# Refining a minibinder against an ArsR/SmtB family regulator

The target was an Actinomycetes transcription factor of the ArsR/SmtB family, whose members typically control gene expression in response to metal ions.

Target sequence: MDAPLHRRKAEFFKTLGHPARIRILELLSQRDHAVHELLEQIDIGPSNLSQQLAVLRRHALVVSRRHGNEVLYSLGMPEAARLLEVARSIVEHPDAAGVRLPEADADREHHRPGAPPDGRE

The starting design was a 71-residue minibinder: MSDKEKFKKKLKAFENIEDEDKKFKLFNELIEETKDKEVKKERFKYGIEKYEDKNSDIYDIFSNLYYIYFN

Modelled complex:
């Protein structure tokens, strides 16, 4: 046993704590996408997108396959889609009105418990 | 050291970088220094072939870049 479960969960959430990775997962939750379709819908460069996809694939959150001259990406596990739905419910919860999430750090901006969640980096 | 050997050495160093932000930045610099389209194609093919049986992040990155730039 290399690491306790709560540490593994923390690392998992750190992996998800990137807007481009969230957006990729949201798109793949809707349907499979070719790499060029992801590039068109996410305003990031090819090298950035390629690296984010590699990170997500390493964590089994996405899978890929060649289909002719295309590389198609799919959601790697349906639990990721459900997690995103729960995260949306939390972010949009009426009791959380006015809460703003930090950019890449869980403790930074606005009306967060004990610290603002804003995009200050 | 030739340009090909310098590229291969830098690529091998990336295998050991665990910091994602550092890896991203250094990889982008490596790609941007490759201005010639035919050199870019050769380097992306090398990355694909070198890492194909390792199932690594580097393979995935070069496979996607090759597709984006040359498909």
């Amino acid at each position: 046993m290399d690491a306790p479960l709560h540490r593994r969960k923390a690392e998992f959430f750190k992996t998800l704590g990137h807007p481009a990775r969230i957006r990729i997962l949201e798109l793949l939750s809707q349907r499979d996408h070719a790499v060029h379709e992801l590039l068109e819908q996410i305003d990031i460069g090819p090298s950035n997108l390629s690296q984010q996809l590699a990170v997500l694939r390493r964590h089994a959150l996405v899978v890929s396959r060649r289909h002719g001259n295309e590389v198609l990406y799919s959601l790697g596990m349906p639990e990721a889609a459900r997690l995103l739905e729960v995260a949306r419910s939390i972010v949009e919860h009426p009791d959380a009105a006015g809460v703003r999430l930090p950019e890449a750090d869980a403790d930074r901006e606005h009306h967060r418990p004990g610290a603002p969640p804003d995009g200050r980096e | 050291m030739s340009d090909k050997e310098k590229f291969k050495k830098k690529l091998k160093a990336f295998e050991n970088i665990e910091d994602e932000d550092k890896k991203f930045k250094l990889f982008n610099e490596l790609i941007e220094e490759t201005k010639d389209k035919e050199v870019k194609k050769e380097r992306f093919k090398y990355g694909i072939e070198k890492y194909e049986d390792k199932n690594s992040d580097i393979y995935d990155i070069f496979s996607n870049l090759y597709y984006i730039y040359f498909n």

The site centred on a helical stretch of the target from P46 to R58. Around it lay the target's helical residues R21, V35, H36 and L39, and a strand-and-loop region including R66, N69, E70, V71 and Y73. The binder faced this surface with its helices 2 and 4.

All structures and binding effects described here were computed, not measured. Each design was compared with the parent, meaning the best design up to that point.

## F24->K/D60->M

F24->K/D60->M yielded a binder predicted to grip the target less firmly than the parent. In the parent, F24 on helix 2 lay against target Q51 and had a backbone hydrogen bond with it, while D60 on helix 4 formed a salt bridge with target R57. The new design could not be placed reliably. Adding a positive charge and removing a negative one may have suited this arginine-rich site poorly, but the two effects could not be separated.

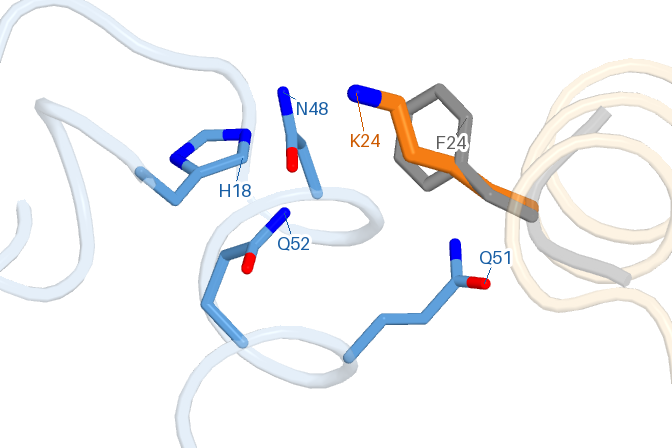
F24->K beside target N48, Q51 and Q52, with the old side chain in gray, the new one in orange and target residues in blue. Throughout, dashed lines are the polar contacts of just the one model drawn; the description keeps to bonds found in a majority of the models.

## D57->Q/Y67->N

With D57->Q/Y67->N, the target was expected to be held about equally tightly. Both positions lay on helix 4. Binder Q57 kept the contact with target A54 but lost the aspartate's salt bridge to R58. Binder N67 only grazed target N69 and E70, where the tyrosine had rested. Neither original side chain seemed essential here, and the parent was kept.

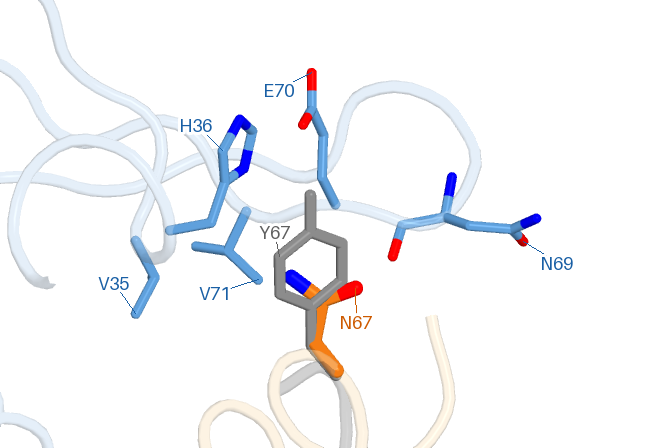
Y67->N near target N69, E70 and V71.

## E20->Y/I61->T

Weaker binding was computed for E20->Y/I61->T. Binder E20, on helix 2, had formed salt bridges with target R21 and R58, and I61, on helix 4, had nestled against target S50, Q51 and A54. No dependable binding mode emerged. Either the lost charge or the polar hydroxyl introduced into a close-fitting spot could have been responsible.

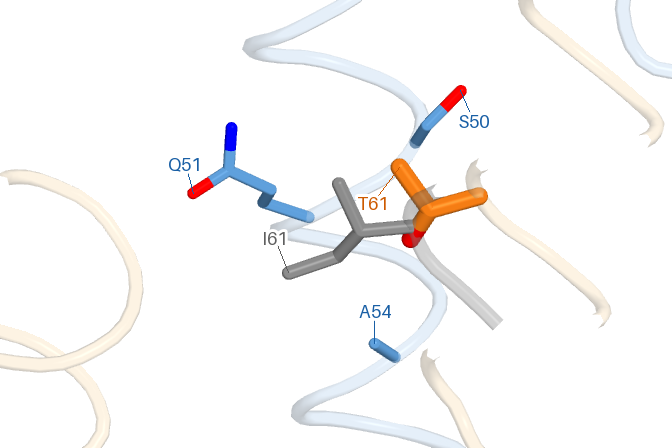
I61->T with target S50, Q51 and A54.

## Y67->R

Y67->R gave a binder modelled to grip about as firmly as the parent, which stayed in place. The arginine traded the tyrosine's contacts with target N69 and E70 for one with V71, and came near the like charge of target R66. Binder L65 also reached target S50. The added contacts may have offset the losses and the repulsion.

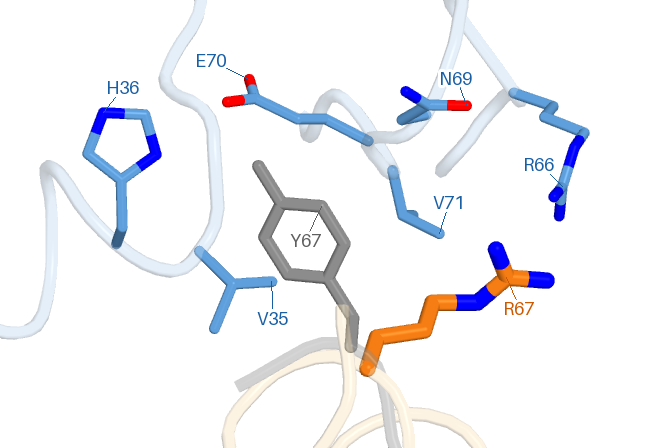
Y67->R among target R66, N69, E70 and V71.

## N71->D

Adopting N71->D was predicted to hold the target more tightly, and this design became the parent. The asparagine, in the binder's C-terminal loop, had touched target N69 and hydrogen-bonded to its backbone, whereas the aspartate hardly met it. The contacts did not explain the gain, although extra negative charge may have complemented the site's arginines at a distance.

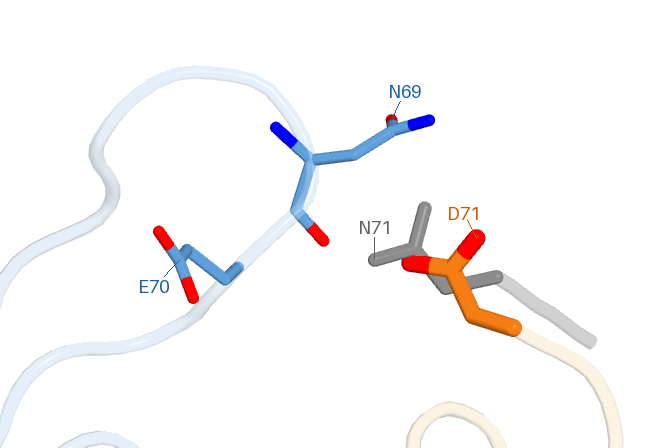
N71->D next to target N69 and E70.

## E20->A/F24->L

The calculations gave far weaker binding for E20->A/F24->L. In the current parent, E20 paired with target R21, and the F24 ring spread across target Q51, Q52 and V55. Alanine could not form a salt bridge, and leucine offered a smaller, non-aromatic surface. The complex could no longer be modelled with confidence, leaving each substitution's share unknown.

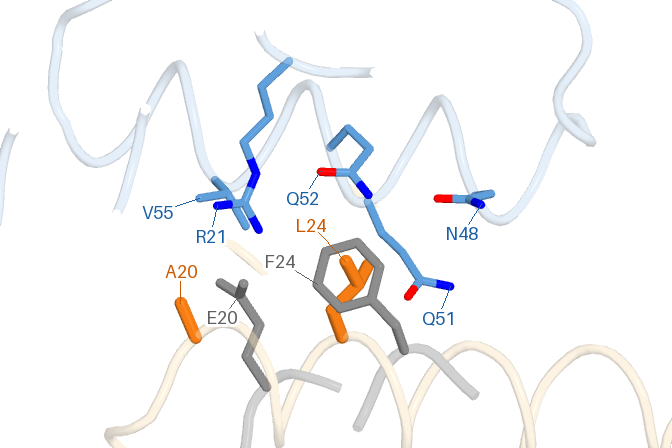
E20->A/F24->L opposite target R21, Q51, Q52 and V55.

## K23->R/N64->E

K23->R/N64->E produced a binder predicted to grip more firmly, and both substitutions were carried forward. Position 23, on helix 2, only brushed target Q51 as either residue. On helix 4, N64 had hydrogen-bonded to target Y73. The longer glutamate kept that bond, added one to target S50 and lay against V35 and Y73, while binder D57 lost some contact with target R58. A carboxylate is a good acceptor for serine and tyrosine hydroxyls, so E64 was the likelier contributor, though it was not tested alone.

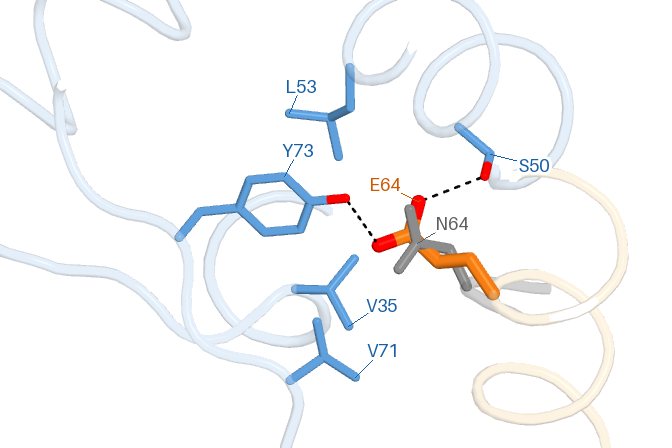
N64->E with target V35, S50 and Y73.

## F27->L

With F27->L, the predicted hold on the target was much weaker. Leucine still touched target Q51, as the phenylalanine had, but its neighbours on helix 2 changed. Binder N28 lost its hydrogen bond to Q51, and F24 left target V55 while gaining contact with N48. The larger ring had probably helped to seat this part of the helix.

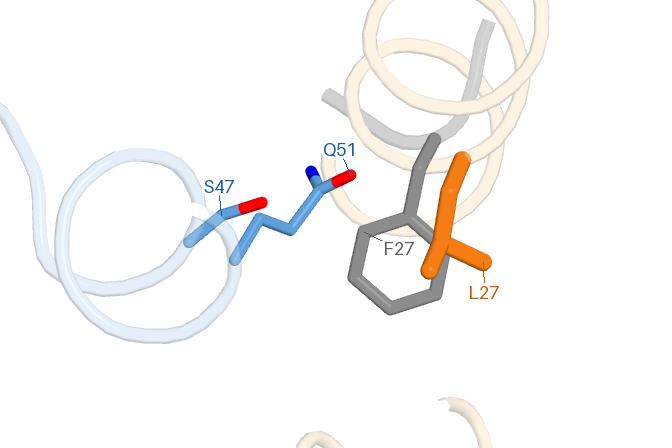
F27->L beside target S47 and Q51.

## E33->I/E64->N

Much weaker binding was computed for E33->I/E64->N. Position 33, on helix 2, made no lasting target contact as either residue. Restoring asparagine at 64 preserved the hydrogen bond to target Y73 but gave up the one to S50 and the contact with V35. Binder F24 also lost its backbone hydrogen bond to target Q51, and I31 came away from target S47. This again pointed toward glutamate at 64, although I33 might have disturbed the binder itself.

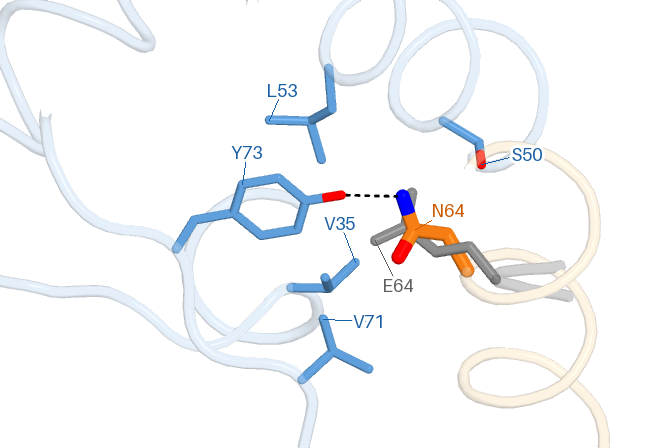
E64->N facing target V35, S50 and Y73.

## F24->V

F24->V yielded a binder expected to grip less firmly than the parent. Valine reached only target Q51, giving up Q52, V55 and the backbone hydrogen bond. Binder E20 switched from target R21 to R58, and binder D21 took up R21. Meanwhile, N28 lost its hydrogen bond to target Q51 and I61 left target S50. The rearranged salt bridges apparently could not make up for the missing ring.

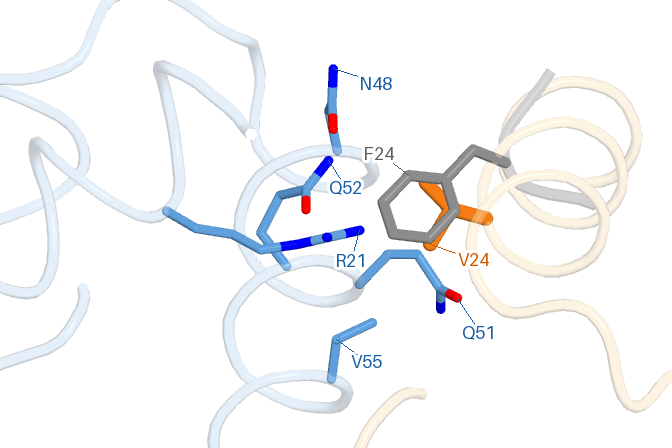
F24->V with target R21, Q51, Q52 and V55.

## I68->Q

Had I68->Q been adopted, the modelled hold would have been far weaker. Near the end of helix 4, the isoleucine had fitted against target V35, H36, L39 and P46, a largely nonpolar patch. Glutamine retained only V35. Binder E64 also lost its hydrogen bond to target S50, and Y67 drew away from target V35 and H36. A polar amide was probably a poor substitute for a hydrophobic anchor that steadied its neighbours.

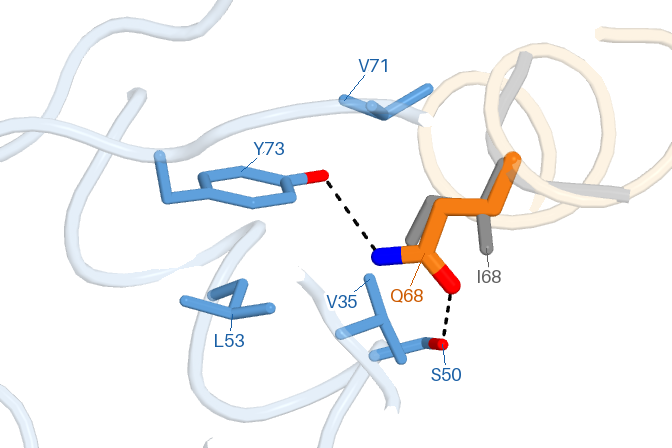
I68->Q near target V35, S50 and Y73, with the old binder laid onto the new pose.

## N28->S

Essentially unaltered binding was computed for N28->S, and it was not carried forward. The serine kept the asparagine's hydrogen bonds from helix 2 to target S47 and Q51, but not the one to the N48 backbone. Elsewhere, binder E64 sat closer to target S50, and Y67 lost touch with target H36 and N69. A small hydroxyl seemed sufficient for the main polar contacts.

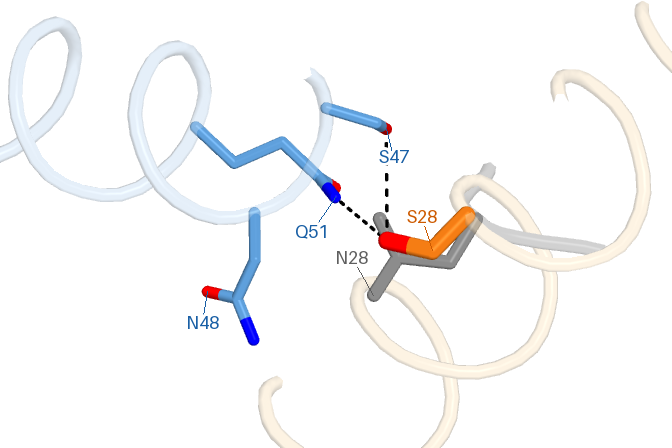
N28->S with target S47, N48 and Q51.

## D57->N/L65->W

D57->N/L65->W gave a binder predicted to grip far less firmly. Binder D57 had paired with target R58, and L65, on helix 4, had fitted against target P46, S47 and S50. The modelling did not settle on a trustworthy arrangement. Because neutralizing position 57 had been tolerated in an earlier design, crowding by the bulky tryptophan was the more plausible cause, though unproven.

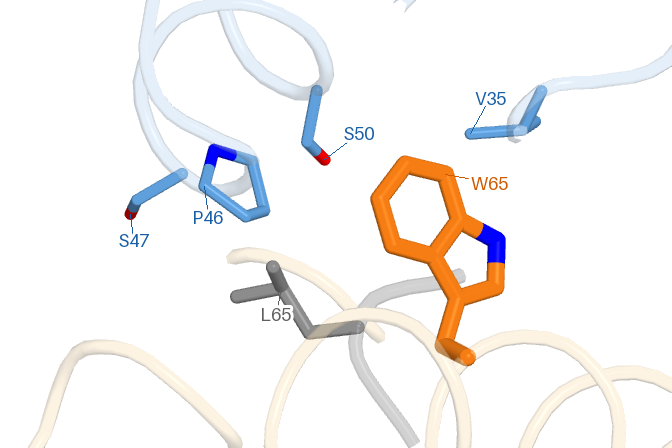
L65->W beside target P46, S47 and S50.

## F24->Q

With F24->Q, the target was predicted to be held more weakly. Like valine, glutamine touched only target Q51, without the backbone hydrogen bond or the contacts with Q52 and V55. That a short nonpolar side chain and a longer polar one both fell short suggested that the broad, flat ring mattered.

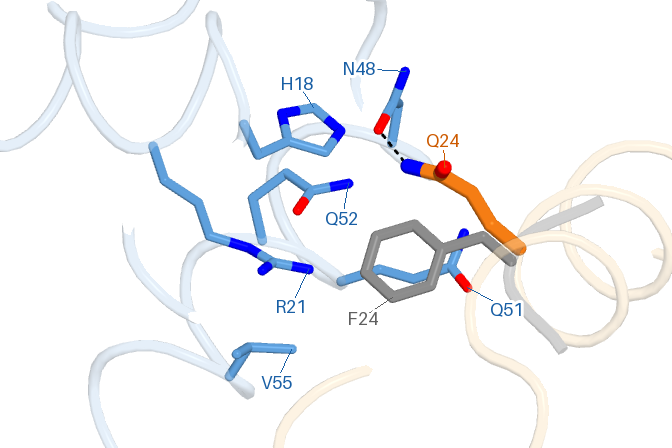
F24->Q opposite target Q51, Q52 and V55.

## F24->R/L65->D

The computed binding of F24->R/L65->D was far weaker. Charged side chains replaced the ring lying across target Q51, Q52 and V55 and the leucine resting on target P46, S47 and S50. No credible placement was found. Burying a charge without a partner is costly, which could have applied at either position.

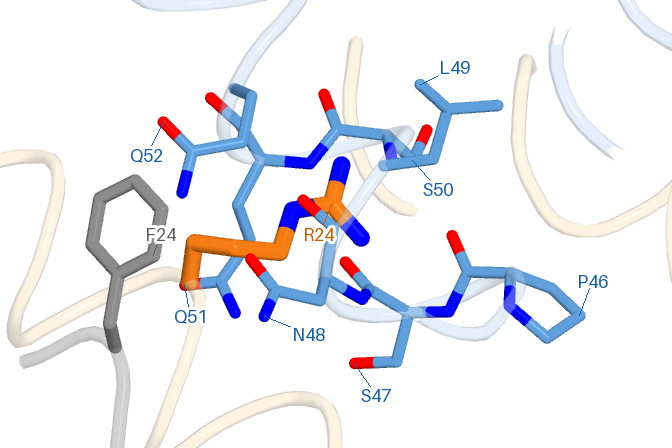
F24->R near target N48, Q51 and Q52, with the variant laid onto the earlier design's pose.

## I61->V

I61->V yielded a binder predicted to grip more firmly than the parent, and it was kept. Valine, shorter by a carbon, remained against target S50 and Q51 but no longer reached A54. Along helix 4, D57 regained close contact with target R58, E64 settled against target S50, and Y67 gained a hydrogen bond to the backbone of target V71. Trimming the side chain while keeping it nonpolar may have let the helix sit more snugly.

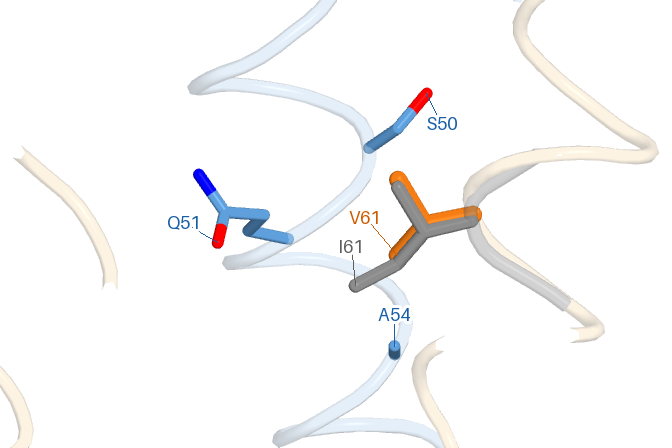
I61->V with target S50, Q51 and A54.

## The resulting design

The best design overall carried K23->R/I61->V/N64->E/N71->D. Its interface was modelled with confidence, and its predicted binding was far stronger than that of the starting design.

Final sequence: MSDKEKFKKKLKAFENIEDEDKRFKLFNELIEETKDKEVKKERFKYGIEKYEDKNSDIYDVFSELYYIYFD

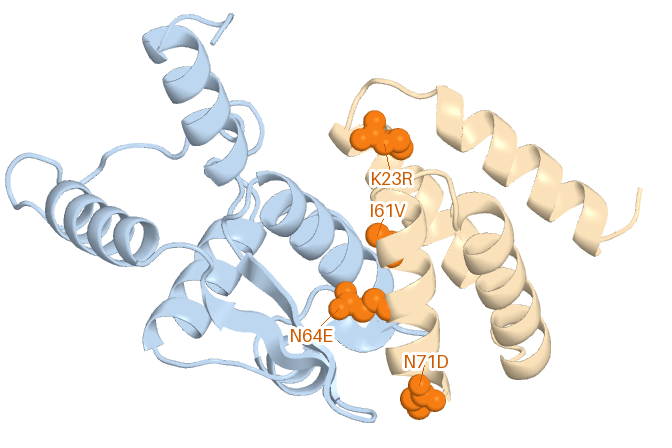
The final complex, with the target in pale blue, the binder in pale orange and the side chains that differ from the start as orange spheres.

## What this target wants from a binder

On helix 2, the predictions favored aromatic rings at binder positions 24 and 27, both against target Q51, with F24 extending to Q52 and V55. Beside them, asparagine or serine at 28 supplied hydrogen bonds to target S47 and Q51.

On helix 4, they favored a compact nonpolar valine at 61, a hydrophobic isoleucine at 68 against target V35, L39 and P46, and probably a glutamate at 64 linking target S50 and Y73. Leucine appeared to suit position 65, though it was replaced only in paired substitutions. Position 67 tolerated quite different side chains in the starting design.

Binder E20, D57 and D60 met target R21, R58 and R57, respectively. None was tested alone, and the D57 salt bridge looked dispensable early on. Aspartate was preferred to asparagine at binder position 71, for reasons the contacts left open.

The predictions argued against giving up either ring at 24 or 27, against a polar residue at 68 and, less certainly, against bulk or charge at 65.